# Fitting a nanobody to a YdhG-like domain

On this YdhG-like domain-containing protein, the nanobody covers several strands and their neighboring loops, a surface that mixes aromatic, aliphatic and charged side chains.

Target: MGTVDDALADLPEPGRSCLRHVVAVARSVAPEATEGVSYGMPALKLDGKPLVGVVAAAKHLSIFPFSPAIVEAVAGRLDGYSLSKGTIRFTAEHPLPDSVVEEIVRRRLAEIRP

Starting nanobody: QVQLVESGGGLVQAGGSLRLSCAASGRIDEDYTMGWFRQAPGKERESVAAIVLSVGSTHYADSVKGRFTISRDNSKNTVYLQMNSLKPEDTAVYYCAAMDILSGGLSSDLDYWGQGTQVTVSS

The predicted pose of the binder on its target:
């Protein structure tokens, strides 16, 4: 019933299930996180700050760590994925490993609560 | 420094339409989101609609889905909000914003806000 859950419910499969899984992994690392809108996108939030955002585009899915340092930190574990300074792109057919999602969230927690 | 200038607000009868425009004085980096917020008297400012510039995805508040459409014209650094089927509860000051995704909410120094445009919907 939150803003992230509502945004994901509108998506077609297989992207909906794929992004729901990413969010579930993120919540397992940060159970205190709430749902919200940050930077105009649906995002998990902690202490009023964006933790991670998830977006479906026409040909891919994306996770937004809201930190270029985090993208750099995990880049070596993401051969075969398309990265930008603030975005990690994937597909339901080539999903992100759970352990990488966990690392992204842990690093973001440390940025929010240093 | 980028300035955002809203236009298109005004008074309209319920059921009517308005189109808001937000012109940026310079290029907005693709690592920004651009969108619209609104604030009614006595209420907190809320997000209305946004475009994530790097991917082109759009997001809407539930209260406006199906009635409002956000769009952009990259050649003019302009974002639009088409507002249809307006209701008195849509009455608010509407703000255009460009928000830097890379700052992570840890600083608002690189976010830009317009001064706002009043939208009033009479019954």
């Amino acid at each position: 019933m939150g803003t992230v859950d509502d945004a994901l419910a509108d998506l077609p499969e297989p992207g909906r299930s794929c992004l729901r899984h990413v969010v579930a992994v993120a919540r397992s690392v940060a159970p205190e996180a709430t749902e919200g809108v940050s930077y105009g996108m649906p995002a998990l939030k902690l202490d009023g700050k964006p933790l991670v955002g998830v977006v479906a585009a026409a040909k891919h899915l994306s996770i937004f760590p809201f930190s270029p340092a985090i993208v750099e930190a995990v880049a070596g574990r993401l051969d075969g994925y398309s990265l930008s300074k603030g975005t990690i792109r994937f597909t339901a057919e080539h999903p992100l490993p759970d352990s990488v999602v966990e690392e992204i969230v842990r690093r973001r927690l440390a940025e929010i609560r240093p | 420094q980028v300035q955002l200038v809203e236009s298109g607000g005004g008074l309209v009868q319920a059921g009517g339409s308005l189109r808001l425009s937000c012109a940026a004085s310079g290029r907005i980096d693709e690592d920004y989101t651009m969108g619209w917020f609104r604030q009614a008297p006595g209420k907190e400012r809320e997000s209305v609609a946004a475009i994530v510039l790097s991917v082109g995805s759009t997001h809407y508040a539930d209260s406006v889905k199906g009635r409002f459409t956000i769009s952009r014209d990259n050649s003019k650094n302009t974002v639009y909000l088409q507002m249809n089927s307006l209701k008195p509860e849509d009455t608010a000051v509407y703000y255009c914003a460009a928000m830097d995704i890379l700052s992570g909410g840890l600083s608002s120094d690189l976010d830009y806000w317009g001064q706002g445009t009043q939208v009033t919907v009479s019954s």

Every structure and outcome here comes from computation, not measurement. Residues are numbered sequentially along each chain, not by an antibody scheme. Each mutant is built from the parent, the best binder so far, and replaces it only if predicted to be better.

## M99N/G104V

In the binder's CDR3, Met99 rests on target Tyr39, and the Gly104 backbone hydrogen-bonds to target Arg108. Does M99N/G104V reduce predicted binding?

Yes, sharply. The mutant cannot be placed reliably on the target. Losing a hydrophobic contact or a flexible glycine could each be responsible.

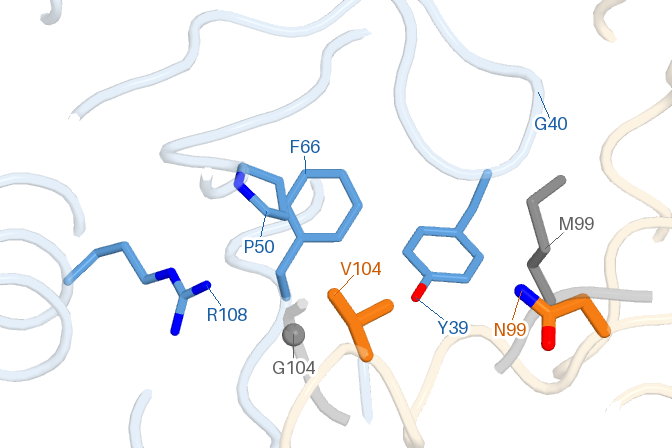
M99N and G104V near target Tyr39 and Arg108, with old side chains gray, new ones orange and target residues blue. The close-ups each come from a single predicted structure, whose polar contacts are dashed; only those that persist from model to model count as bonds in the text.

## S103W/G105T/L106N

Binder Ser103 and the Gly105 backbone hydrogen-bond to target Tyr39, while Leu106 lies against target Lys49. Is predicted binding lower or higher after these CDR3 mutations?

Much lower. No dependable complex emerges, so the cause is uncertain; the added bulk may disturb the loop beside Tyr39.

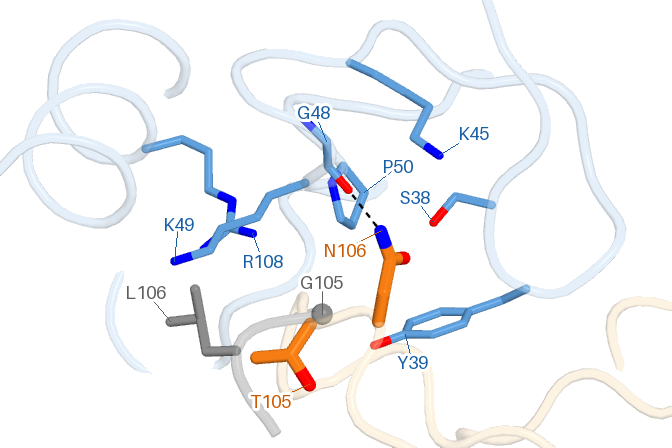
G105T and L106N near target Tyr39, Lys49 and Arg108.

## S103R/G104S

Binder Ser103 hydrogen-bonds to target Tyr39, and the Gly104 backbone to target Arg108. Would S103R/G104S hurt the binder's grip?

Yes, it is expected to weaken binding. Ser104 keeps the backbone bond and touches Tyr39, but Arg103 loses the serine's hydrogen bond, and binder Leu106 leaves target Lys49. Those losses may explain the decline.

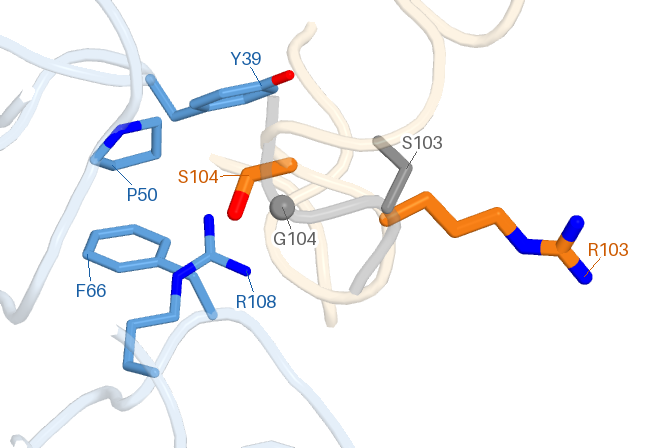
S103R and G104S near target Tyr39, Phe66 and Arg108.

## V55E

The binder's Val55, in CDR2, only grazes the target's Val55, Ala57, His60, Ser62, Phe64 and Arg89. Does V55E reduce predicted binding?

No, it increases it, and this mutant becomes the parent. Glu55 forms a salt bridge with target Arg89, hydrogen-bonds to His60 and Ser62, and lies against target Val55 and Phe64. Glutamate appears to suit this mixed site because its carbon stem covers nonpolar surface while its carboxylate reaches polar partners that valine cannot use.

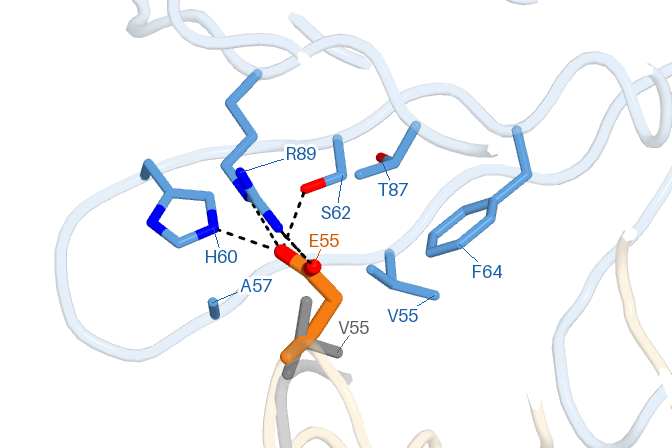
V55E among target His60, Ser62, Phe64 and Arg89.

## I101F/L102A

In CDR3, Ile101 contacts target Tyr39, Phe64 and Phe66, and Leu102 contacts target Pro68 and Lys85. Is predicted binding lower or higher after I101F/L102A?

Higher, and both mutations carry forward. Phe101 meets the same aromatic residues plus target Met41, while Ala102 makes a backbone-to-backbone hydrogen bond with target Ser67. Binder Glu30 and Asp31 also engage target Ser84, although the Ser103 bond to target Tyr39 and the Gly104 bond to target Arg108 disappear. The ring may fill the aromatic patch better, or alanine may let the loop settle closer.

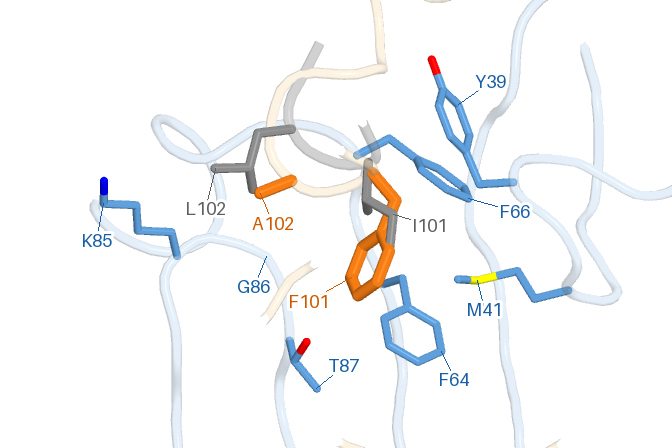
I101F and L102A near target Tyr39, Met41, Phe64, Phe66 and Lys85.

## D100V/G104N

In CDR3, Asp100 brushes target Tyr39, to which the Gly104 backbone now hydrogen-bonds. Would D100V/G104N hurt the binder's grip?

Yes, predicted binding falls steeply. There is no trustworthy pose to inspect. Either original residue may help shape the loop, and glycine in particular permits turns that other residues resist.

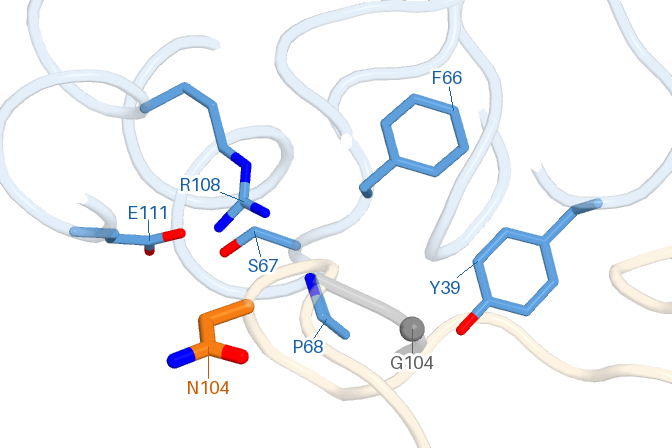
G104N near target Tyr39 and Arg108, with the mutant laid onto the parent's pose.

## A50H/S103E/G105D

Ala50 in CDR2 touches target Gly40. In CDR3, Ser103 skims target Pro68, and the Gly105 backbone bonds to target Phe66 and Arg108. Does A50H/S103E/G105D reduce predicted binding?

No, binding holds, and the parent stays. His50 still touches Gly40, while Glu103 and Asp105 form salt bridges with target Lys85 and Arg108, respectively. These may only offset the cost of shedding water and losing the Phe66 backbone bond.

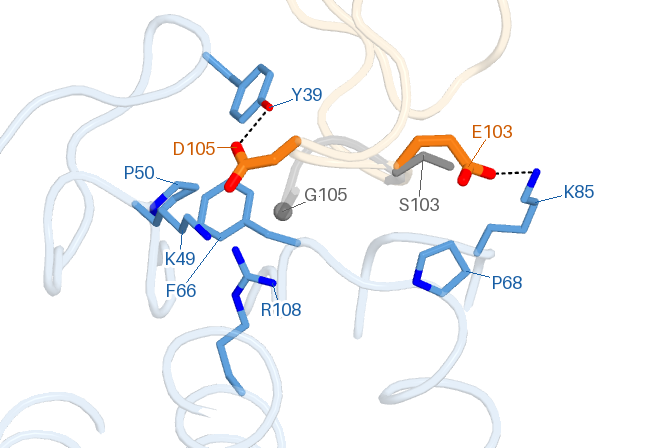
S103E and G105D near target Lys85 and Arg108.

## S54E/S57Y/M99F

In CDR2, Ser54 hardly reaches target Arg89, and Ser57 touches target Val55; in CDR3, Met99 rests on target Tyr39. Is predicted binding lower or higher after S54E/S57Y/M99F?

Higher, making this the new parent. Tyr57 spreads across target Met41, Pro42 and Val55, Phe99 keeps the Tyr39 contact, and Glu54 remains marginal. The tyrosine's broader nonpolar coverage is a plausible cause, but the mutations are not separated here.

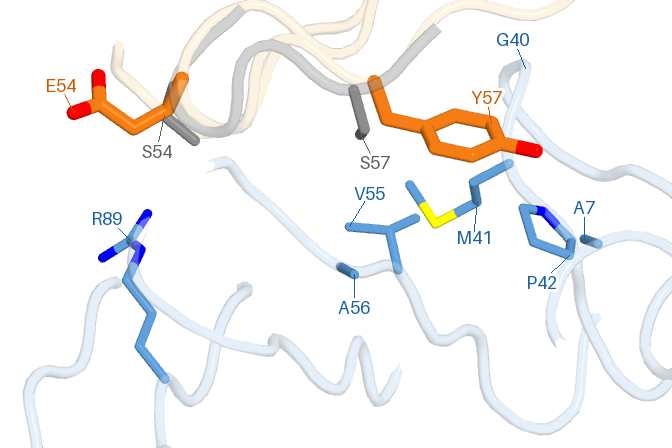
S54E and S57Y near target Met41, Pro42, Val55 and Arg89.

## E55N/Y57L

Binder Glu55 bonds to target His60, Ser62 and Arg89, while Tyr57 covers target Met41, Pro42 and Val55. Would E55N/Y57L hurt the binder's grip?

Yes, it is predicted to weaken it greatly. Asn55 trades those polar partners for the backbone of target Ala56, and Leu57 retains only Met41. Binder Glu54 takes over the His60 and Ser62 bonds, apparently without making up for the lost salt bridge and packing.

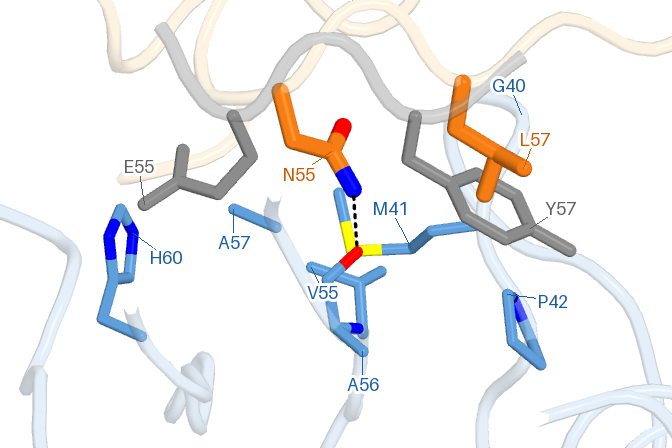
E55N and Y57L near target Met41, Val55, Ala56 and His60.

## T33N/Y57P/G104S

Thr33 in CDR1 leans on target Tyr39 and bonds to its backbone. Binder Gly104 also bonds to Tyr39, and Tyr57 covers target Met41, Pro42 and Val55. Does T33N/Y57P/G104S reduce predicted binding?

Yes, by a wide margin. Asn33 adds a hydrogen bond to target Gly40, and Ser104 switches to the backbone of target Phe66, but Pro57 makes no lasting contact. The missing ring may outweigh the new bonds, though any of these mutations could contribute.

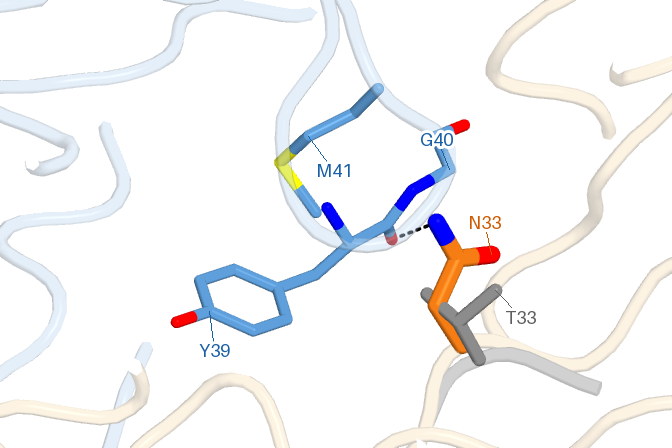
T33N beside target Tyr39, Gly40 and Met41.

## F99I

Binder Phe99 sits against target Tyr39. Is predicted binding lower or higher after F99I?

Neither; it is essentially the same, and the parent keeps Phe99. Ile99 also meets Tyr39, although binder Phe101 loses touch with target Phe66. A hydrophobic side chain seems sufficient here, with or without a ring.

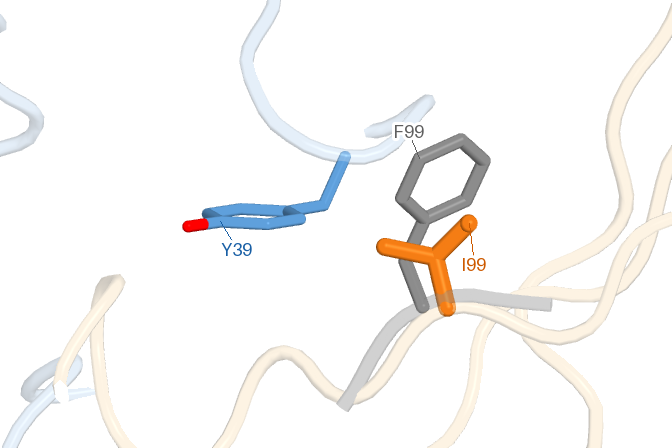
F99I beside target Tyr39.

## F99M/F101I/A102P

Binder Phe99 touches target Tyr39, and Phe101 nestles among target Tyr39, Met41, Phe64 and Phe66. Binder Ala102 bonds to target Ser67 and touches Lys85. Would F99M/F101I/A102P hurt the binder's grip?

Yes, modelled binding weakens. Yet all those contacts survive, and Pro102 adds target Pro68 and Gly86, so the contacts do not explain the decline. A looser fit at 101 or a stiffer loop is possible.

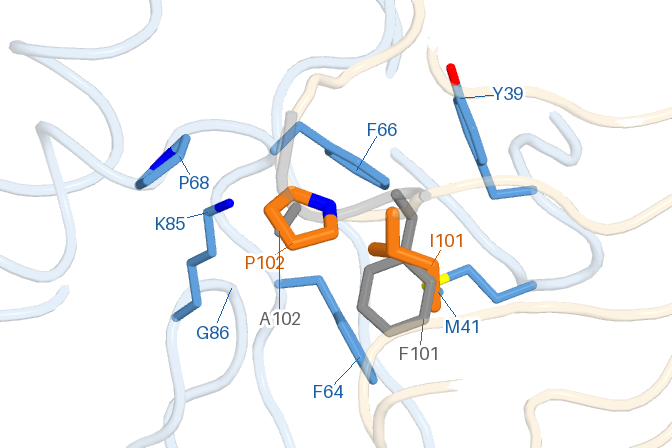
F101I and A102P near target Phe64, Phe66, Pro68 and Lys85.

## E55Q/A102Y/S103K

Binder Glu55 engages target His60, Ser62 and Arg89; Ala102 bonds to target Ser67; and Ser103 skims target Pro68. Does E55Q/A102Y/S103K reduce predicted binding?

Yes, severely. Neutral Gln55 keeps the Ser62 bond but loses His60 and the salt bridge, Tyr102 loses the Ser67 bond, and Lys103 finds no stable partner. Binder Glu54 now pairs with Arg89, but this seems unable to compensate for the combined losses.

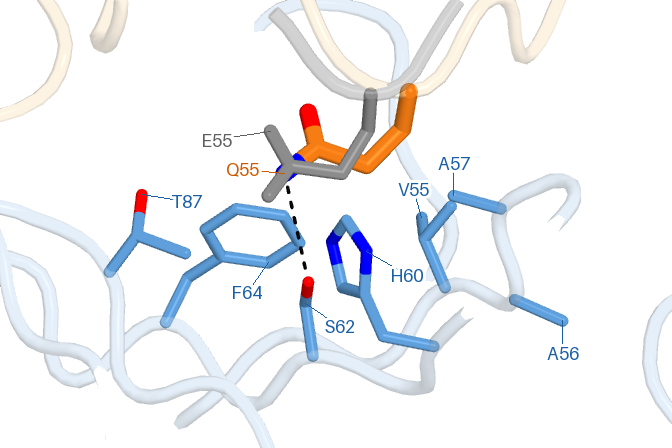
E55Q near target His60, Ser62 and Phe64.

## Y57D/F101I/A102P

Binder Tyr57 covers target Met41, Pro42 and Val55, Phe101 occupies the aromatic patch, and Ala102 bonds to target Ser67. Is predicted binding lower or higher after Y57D/F101I/A102P?

Far lower, with no convincing placement on the target. F101I/A102P still allows a defined complex alongside F99M, so the charged aspartate, replacing a ring on nonpolar surface, probably adds to the damage.

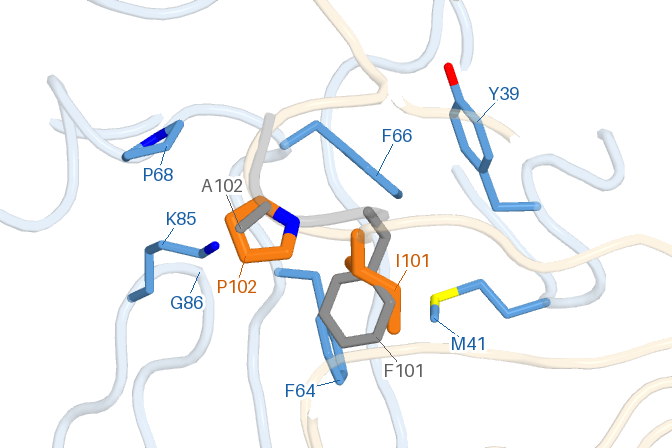
F101I and A102P near target Tyr39, Phe64, Phe66 and Pro68.

## T33V/V52F/F101L

Binder Thr33 bonds to the backbone of target Tyr39, Val52 in CDR2 touches target Met41 and Phe64, and Phe101 contacts all of these plus target Phe66. Would T33V/V52F/F101L hurt the binder's grip?

Yes, a large loss is predicted. Val33 lacks the hydroxyl for that bond, and Leu101 no longer reaches Tyr39. Phe52 gains target Val55, but binder Ala102 loses its bond to target Ser67. A loosened hold on Tyr39, or crowding by Phe52, could account for the loss.

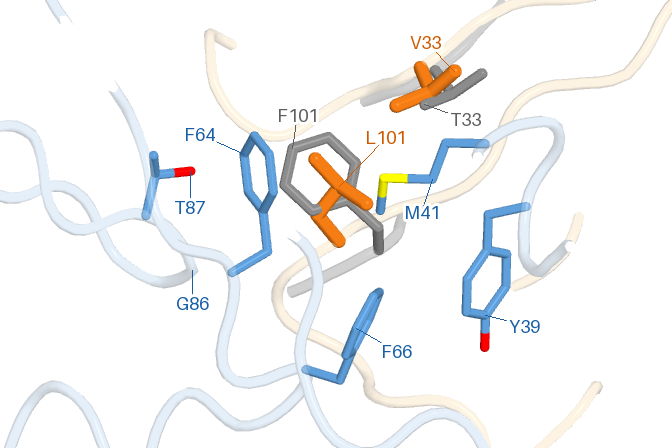
T33V and F101L near target Tyr39, Met41, Phe64 and Phe66.

## Y57H

Binder Tyr57 lies across target Met41, Pro42 and Val55. Does Y57H reduce predicted binding?

No, it holds steady, and the parent keeps Tyr57. His57 gives up Met41 but retains Pro42 and Val55, suggesting that a smaller flat ring covers enough of this surface.

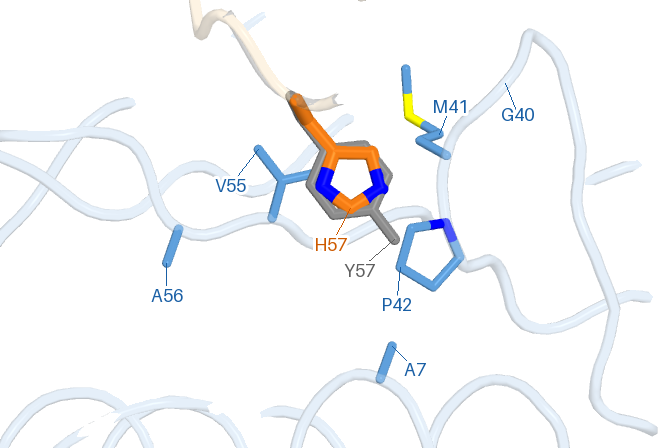
Y57H near target Met41, Pro42 and Val55.

## L106Y

In the parent's CDR3, Leu106 only brushes target Pro68. Is predicted binding lower or higher after L106Y?

Neither; it is about the same, and the mutation is not kept. Tyr106 makes only glancing contact with target Ser67, Arg108 and Glu111, so this position probably lies at the interface's edge.

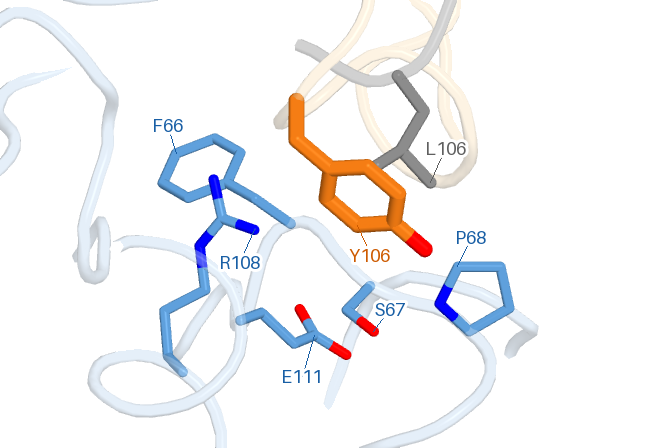
L106Y near target Ser67, Arg108 and Glu111, with the parent laid onto the mutant's pose.

## What this target wants from a binder

The best design carries S54E/V55E/S57Y/M99F/I101F/L102A. It is predicted to bind far better than the starting nanobody, with a confidently modelled interface.

Final nanobody: QVQLVESGGGLVQAGGSLRLSCAASGRIDEDYTMGWFRQAPGKERESVAAIVLEEGYTHYADSVKGRFTISRDNSKNTVYLQMNSLKPEDTAVYYCAAFDFASGGLSSDLDYWGQGTQVTVSS

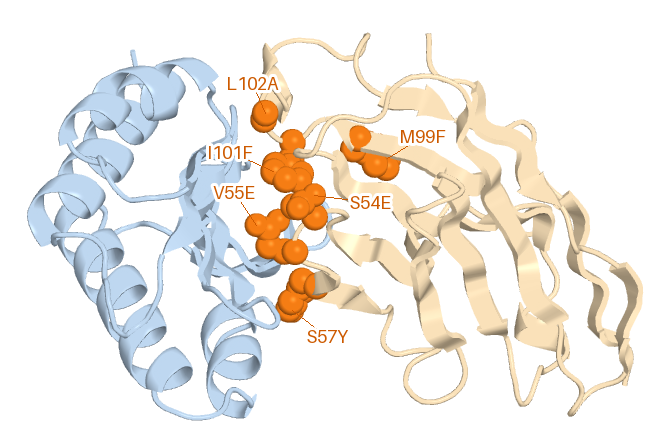
The whole final complex, with the target pale blue, the binder pale orange and side chains that differ from the start as orange spheres.

The predictions most clearly favor glutamate at binder position 55, facing target His60, Ser62 and Arg89; this mutation helps on its own. Combined mutations point toward phenylalanine at 101, among target Tyr39, Met41, Phe64 and Phe66, with a small alanine at 102 whose backbone meets target Ser67. They also support a flat ring at 57, over target Pro42 and Val55, where histidine does about as well as tyrosine.

Around target Tyr39, the favored binder keeps a hydrogen-bonding threonine at 33, a hydrophobic residue such as phenylalanine or isoleucine at 99, and glycine at 104. Binder Val52 and His59 add packing, and Glu30 and Asp31 engage the region around target Ser84, though none of these is tested alone.

The predictions argue against removing the charge at 55, the rings at 57 and 101, or the glycine at 104. Every mutant that does so fares worse, although each carries other mutations too. Extra contacts are not enough in themselves: the mutant with new salt bridges from 103 and 105 gains nothing in predicted binding.